The target was arsenate reductase.

Target sequence: MNSPGDTMKTPPHVLFVCVKNGGKSQMAAGLMNNIAGDSVDVASGGTKPGTSLNQLSVDSLAELGIDISEGSPKPVTPADLEAADVVVTLGREAKVHAPDGTRLETWDTDEPSERGIDGIERMRLVRDDISERVKDLLSRLQS

Starting binder sequence: MSEEAKKEYERLKQFDSDQEAFQEFYKKNPDAAEQYLKEYKKFLLENKDIVTSEDYDDLDDLYQAMKEYEEKLERKKRQ

This is the structural model for those sequences.
């Protein structure tokens, strides 16, 4: 039975996961939150969280006016996986067991080091690749 | 993966992304630290089937740690 309030929707829950939760998953969450605001509920986590954020990741987002510096690496929990409508792993190394019916995507993001690009230039390219993927996911989530 | 590659990978990951530990290494032996970073990068590029995408992020963290130390030294010279 359809609710009388079908015009009121809860935001989809997106969970970004990598191994350490210090770089790419934090960037993806920050980019998605910046673009979509209250239209999504975004979280991130690591399968084996590190101790600190990747500074170049922080710096590359700061160039766009996006501040993720207050975040910290944290573990992905079973509750996070249960709550998510979509789970995105960045890289094939982060393995999670999403519940049946939960959408799981794996993003095999660009690696500019393979063509001799490093430092902040590398991270800008990584950031921009993730940004395009975030926009694509958002378009698929927004009816 | 060969036993030799596994041992090398473990050696190259000894700092993980601990910037402070790497800065201390660089301060004590700058040539060895620079060589270590070159070996780490070469290993990652040659062993894509066993390394992770986050290993490249970790390598960049160690380069950033060296850069920050070098910038600190340059500020002292200008003062």
């Amino acid at each position: 039975m359809n609710s009388p309030g079908d015009t009121m929707k809860t935001p989809p829950h997106v969970l970004f996961v990598c191994v350490k939760n210090g770089g790419k998953s934090q960037m993806a969450a920050g980019l998605m939150n910046n673009i979509a605001g209250d239209s999504v509920d975004v979280a991130s986590g690591g399968t084996k969280p590190g101790t600190s954020l990747n500074q170049l990741s922080v710096d590359s987002l700061a160039e766009l006016g996006i501040d993720i510096s207050e975040g910290s690496p944290k573990p992905v929990t079973p509750a996070d996986l249960e709550a998510a409508d979509v789970v995105v792993t960045l890289g094939r190394e982060a393995k999670v067991h999403a519940p049946d019916g939960t959408r799981l995507e794996t993003w095999d993001t660009d690696e500019p080091s393979e063509r001799g690009i490093d430092g902040i230039e590398r991270m800008r390219l990584v950031r921009d690749d993730i940004s395009e993927r975030v926009k694509d996911l958002l378009s698929r989530l927004q009816s | 993966m060969s036993e030799e590659a596994k041992k090398e990978y473990e050696r190259l990951k000894q700092f993980d992304s601990d910037q402070e530990a790497f800065q201390e290494f660089y301060k004590k032996n700058p040539d060895a630290a620079e060589q270590y970073l070159k070996e780490y990068k070469k290993f990652l590029l040659e062993n894509k089937d066993i390394v992770t995408s986050e290993d490249y992020d970790d390598l960049d963290d160690l380069y950033q740690a060296m850069k920050e130390y070098e910038e600190k030294l340059e500020r002292k010279k200008r003062q």

All structures and outcomes described here were predicted by computation, and none was tested experimentally.

The first trial made four changes in the binder's fourth helix: E54D, Y56M, D57N and D61L. E54 had lain against the target's C18–K20 loop, hydrogen bonding to the backbone of V19 and K20, and Y56 had touched target E111 and S113. D57 had formed a salt bridge with target R122, and both D57 and D61 had hydrogen bonded to target N54. I'd call this set neutral for predicted binding, so the starting design remained the template, the best design so far and the basis of the next trial. The binder shifted, and D54 lost the backbone bonds. New hydrogen bonds from Q19 to target S52 and from D60 to target N54 may have compensated.

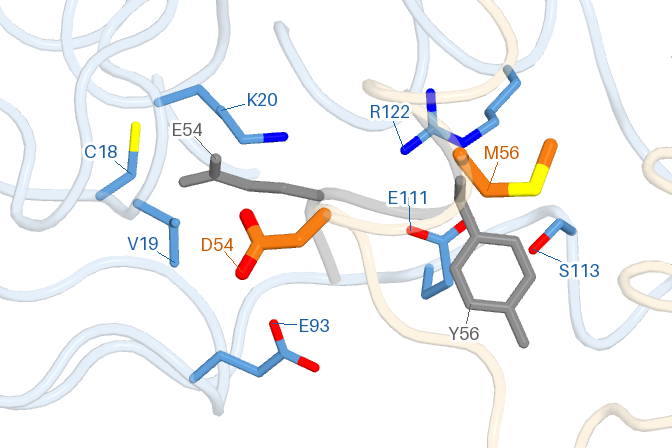
E54D and Y56M, with old side chains in gray, new ones in orange, and target residues including V19, K20, S113 and R122 in blue. The close-ups each come from a single predicted structure, whose polar contacts are dashed; the text follows the consensus of the predictions, so the two can differ.

Consider next E54D, D60E, D61Q and Y63K, all in the same helix. D60 had touched target L56 and paired with R122, whereas Y63 had no steady partner. The set tended to leave predicted binding alone. D54 kept a bond to the target's K20 backbone, and K63 formed a salt bridge with target D118. E60, however, lost its salt bridge and approached the like charge of D118, so gains and losses plausibly cancelled.

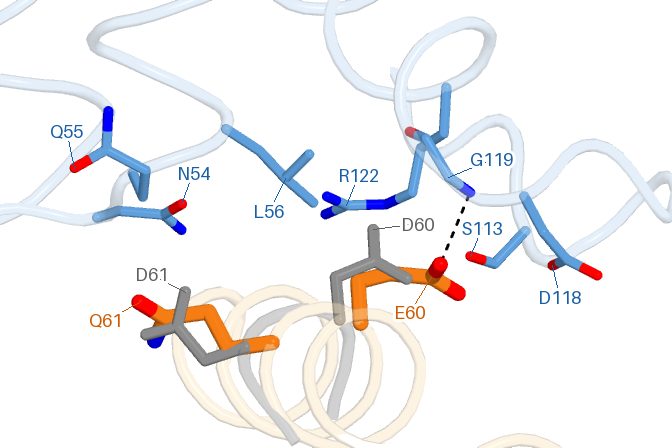
D60E and D61Q near target N54, L56, D118 and R122.

The third trial made E54L alone, replacing the carboxylate at the target's V19–K20 backbone with a hydrocarbon. If it went ahead, the template was predicted to be by far the better binder. The variant had no reliable placement on the target. Backbone NH groups are good partners for a carboxylate, and leucine probably left them unsatisfied.

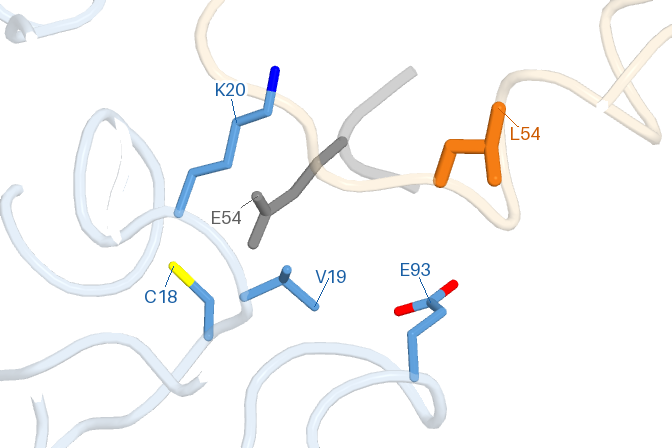
E54L laid onto the earlier design's pose, beside target C18, V19, K20 and E93.

The fourth trial combined L45F, E54A, D57V and D60G. L45, in the third helix, had rested against target E114, while the three acids had engaged the target's V19–K20 backbone and R122. When these changes were applied, predicted binding weakened greatly, and no dependable complex emerged. Removing so many polar anchors was a likely cause, although no change could be blamed individually.

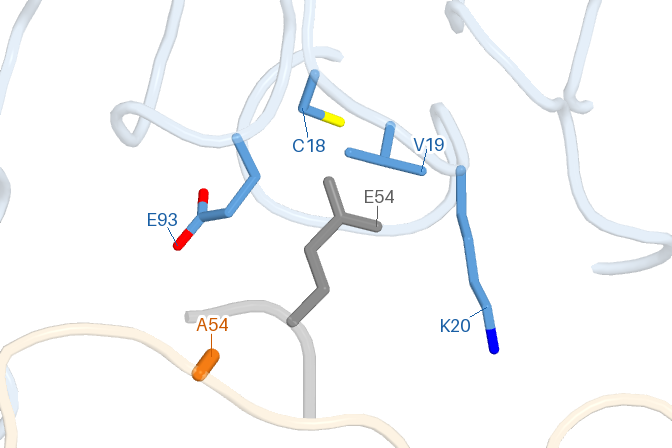
E54A laid onto the earlier design's pose, near target C18, V19 and K20.

The D61N variant was built from the template by exchanging the acid that bonded to target N54 for its amide. It was predicted to be neither a stronger nor a weaker binder. N61 still touched target N54 and now hydrogen bonded to the Q55 backbone, suggesting that this position did not require a charge.

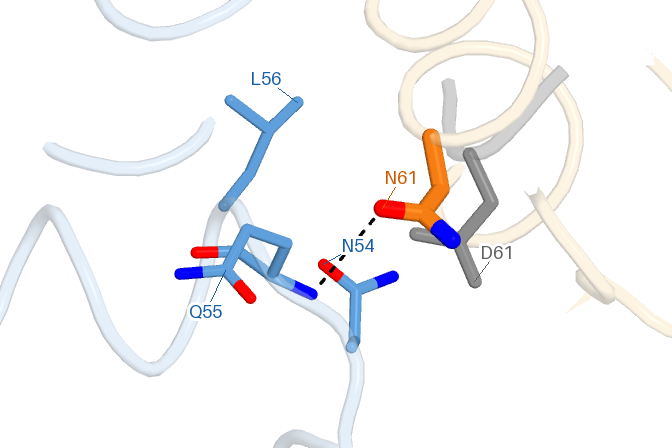
D61N beside target N54, Q55 and L56.

The sixth trial, E54R, reversed the charge facing the target's C18–K20 loop. I'd call it a heavy loser for predicted binding. No trustworthy pose was found. Arginine donates hydrogen bonds where glutamate had apparently accepted them, and its positive charge probably suited the neighborhood of target K20 poorly.

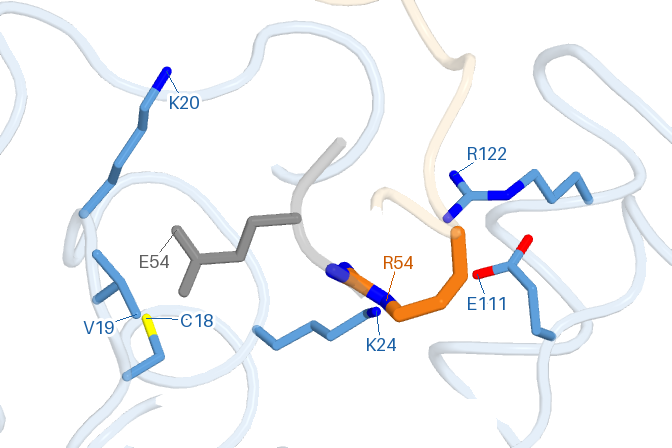
E54R with target C18, V19, K20, K24 and R122, the variant laid onto the earlier design's pose.

Consider Y56F, which removed the hydroxyl from the ring lying against target E111 and S113. It tended to improve predicted binding and became the template. F56 touched the same residues, so the contacts did not explain the gain. Possibly the hydroxyl had been partly shielded from water without earning a hydrogen bond.

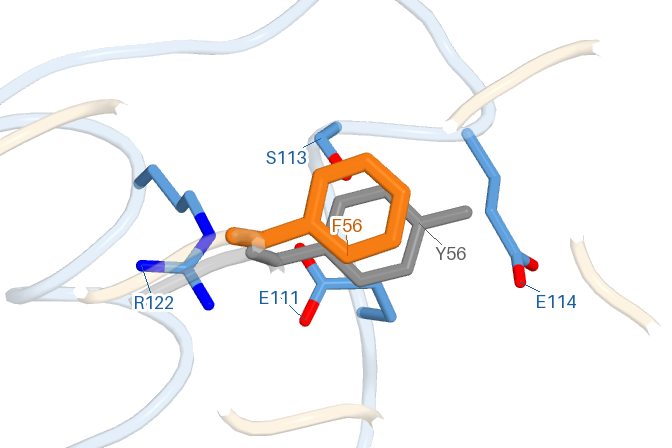
Y56F near target E111, S113, E114 and R122.

The eighth trial combined K41R, V51H, E54W and D60L. K41, in the third helix, had paired with target D118, and the loop residue V51 had only grazed target E93. E54 had held the target's V19–K20 backbone, and D60 had bonded to target G119 and R122. If these changes went ahead, the template was expected to remain the better binder. R41 kept its salt bridge, but the binder shifted: W54 lay against target G23, K24, M123 and V126, and L60 touched only D118. The added packing apparently did not repay the lost polar bonds.

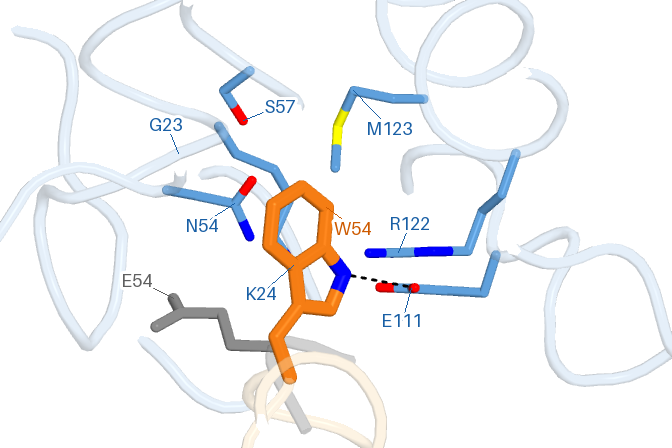
E54W among target G23, K24, E111 and M123.

The ninth trial made T52L, F56Y, D60E and R78N. T52, in the loop before the fourth helix, had touched target E93. F56 and D60 had met the target around E111 and R122 respectively, and R78, near the binder's end, had no steady contact. When the set was applied, predicted binding fell steeply, leaving no convincing pose. F56Y undid the earlier gain, but tyrosine here and E60 had each been compatible with docking before, which cast some suspicion on T52L.

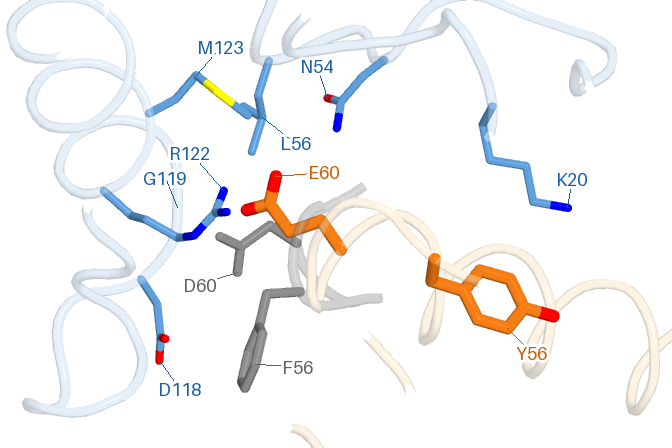
D60E and F56Y, with target L56, D118, G119 and R122.

The next variant was built from the template with S53A, F56Y, D57S and Q64E, all in the fourth helix. S53 had hydrogen bonded to target E93, F56 had touched E111 and S113, D57 had paired with R122, and Q64 had lain against L56. The variant was predicted to be a far weaker binder and could not be placed reliably. Losing a hydroxyl and a salt bridge together may have been too costly.

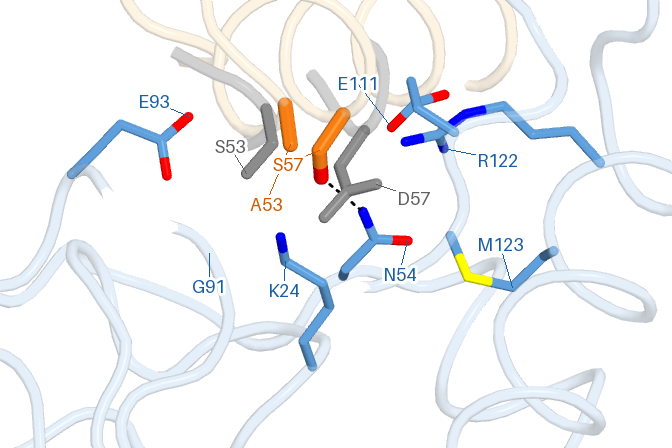
S53A and D57S near target K24, N54, E93 and R122.

The eleventh trial, Y63M, replaced a fourth-helix ring that had no steady contact with a flexible, nonpolar chain. I'd call it a loser for predicted binding. The binder adopted a different pose, with M63 against target S113. The tyrosine may have favored the original arrangement indirectly, but its contacts gave no explanation.

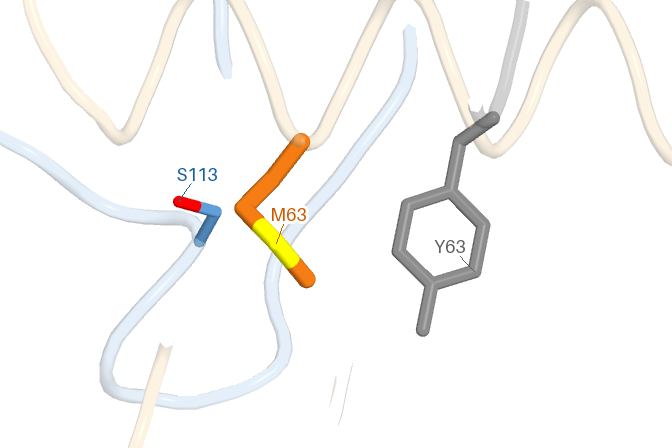
Y63M beside target S113, with the old binder laid onto the new pose.

Consider S17V, S53Q, E54M and D60N together. The loop residue S17 had brushed target T51 and S52, while S53, E54 and D60 had bonded to target E93, the V19–K20 backbone and R122 respectively. This set tended to worsen predicted binding severely, and its placement was uncertain. The lost carboxylate at position 54 was a likely contributor, given the result with leucine.

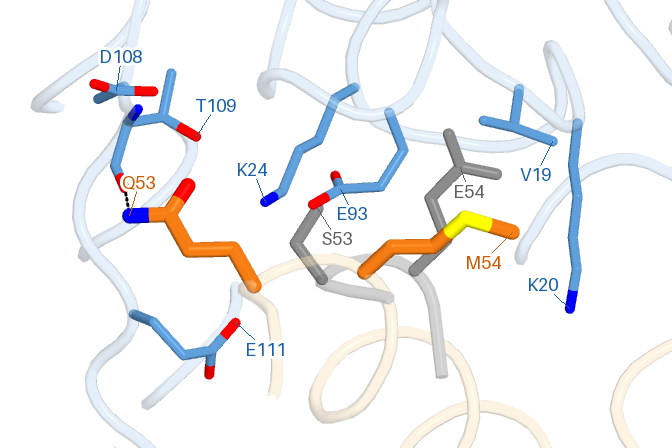
S53Q and E54M near target V19, K20, K24 and E93.

The thirteenth trial made E54W, D57Q, D60Y and E68H, all in the fourth helix. The first three acids had engaged the target's V19–K20 backbone and R122, whereas E68 had no steady partner. If the set went ahead, the template was predicted to be much the better binder. No credible complex formed, perhaps because bulkier, uncharged residues replaced the acids facing a positively charged patch.

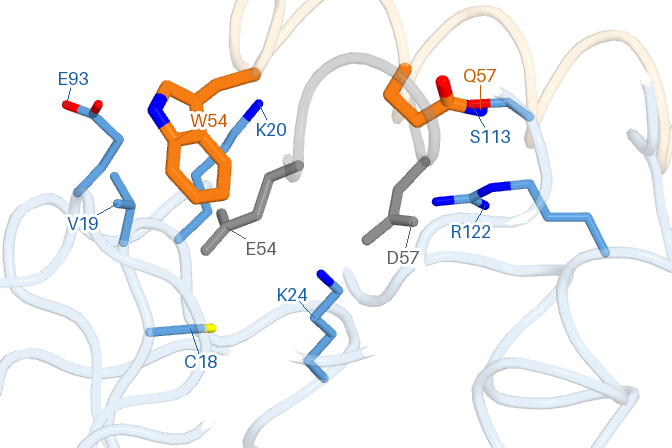
E54W and D57Q with target V19, K20, K24 and R122.

The fourteenth trial combined D16N, I50E, E54D and D60G. Of the two loop residues, D16 had paired with target K20 and I50 had no steady contact. E54 had held the target's V19–K20 backbone, and D60 had paired with R122 while sitting near the like charge of D118. When these changes were applied, predicted binding strengthened, and the variant became the template. D54 kept both backbone bonds with a shorter side chain, while N16, E50 and G60 made only glancing contacts. Y63 now reached target D118. Relief of the repulsion at position 60 may have helped, but the credit belonged to the set.

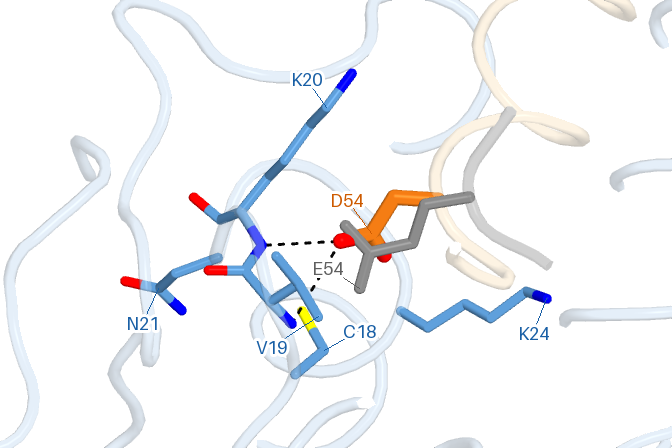
E54D beside target C18, V19, K20, N21 and K24.

A variant with K41R, V51F, S53D and Y63H was built from this template. K41 and Y63 had contacted target D118, V51 had grazed E93, and S53 had lain loosely near K24, L90 and R122. The variant was predicted to be a much weaker binder, with no reliable pose. R41 had preserved its salt bridge earlier, so a new charge at 53 or extra bulk at 51 seemed likelier causes, though neither was isolated.

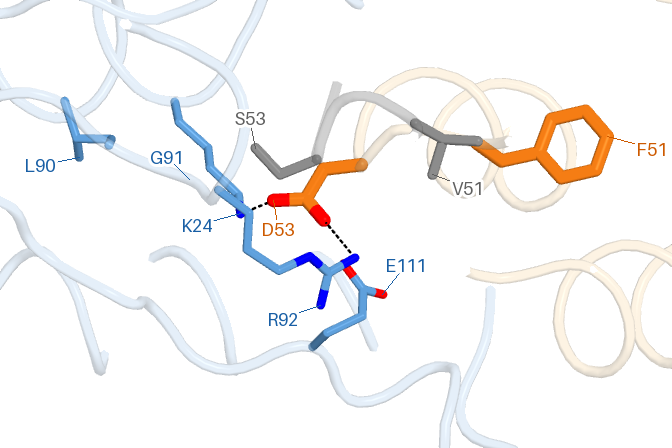
S53D and V51F near target K24, L90, G91, R92 and E111.

The sixteenth trial made T52P, Y63M, Q64L and L73M. T52 had touched target V19, and Y63 target D118. Q64 had lain against target L56 and I120, bonding to the latter's backbone, while L73 had no steady contact. I'd call the set a winner for predicted binding, and it became the template. P52 touched target V19 and E93, M63 stayed against D118, L64 met Q55 and L56, and S53 gained hydrogen bonds to K24. Proline may have stiffened the approach to the fourth helix, and leucine plausibly suited target L56. Y63M had been unfavorable alone, so either its context mattered or the other changes outweighed it.

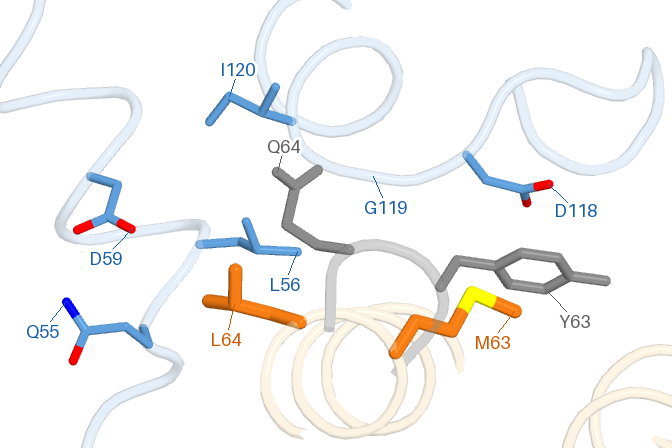
Q64L and Y63M near target Q55, L56, D118 and I120.

Consider S17G, which removed a loop side chain that had only brushed target T51 and S52. It tended to leave predicted binding unchanged and was not kept. G17 made no steady contact, and the contacts around target K20 were redistributed, suggesting that the serine had contributed little.

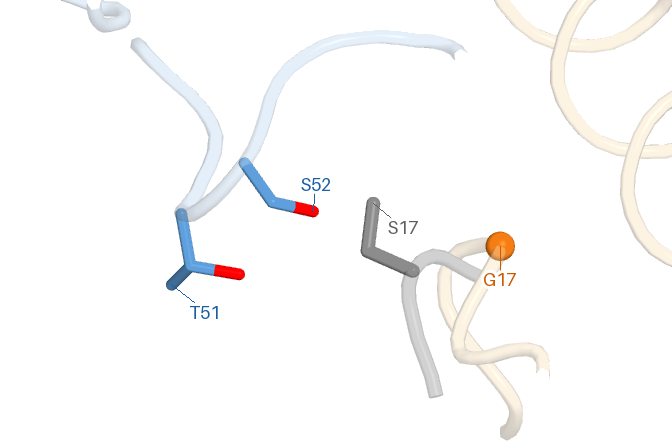
S17G beside target T51 and S52.

The best design was therefore that of the sixteenth trial, carrying D16N, I50E, T52P, E54D, Y56F, D60G, Y63M, Q64L and L73M. It was predicted to bind far better than the starting design, with a confidently modelled interface.

Final binder sequence: MSEEAKKEYERLKQFNSDQEAFQEFYKKNPDAAEQYLKEYKKFLLENKDEVPSDDFDDLGDLMLAMKEYEEKMERKKRQ

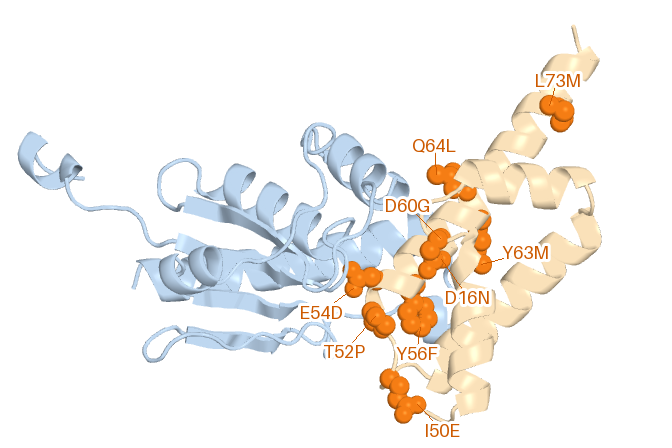
The final complex, with the target in pale blue, the binder in pale orange, and side chains that differ from the start as orange spheres.

The predictions favored a binder that met this target mainly through its fourth helix. The clearest preference was for an acid at position 54, aspartate or glutamate, facing the target's V19–K20 backbone; every variant with a nonpolar, aromatic or basic residue there fared worse. Around it, the best design paired D55 and D58 with target K20, and D57 with target K24 and R122. S53 hydrogen bonded to target K24 and D61 to the target's N54–L56 stretch, where asparagine served about equally well. Binder K41 and K48 supplied positive charges for target D118 and E114, with L45 also resting against E114.

Among nonpolar residues, the predictions favored phenylalanine over tyrosine at 56, beside target E111. Proline at 52, glycine at 60, methionine at 63 and leucine at 64 were supported only in combinations. The changes to avoid were removing the carboxylate at 54, stripping several acids from the helix face at once, and introducing Y63M on its own. Replacing S53 also warranted caution, since every set that did so was predicted to bind far worse.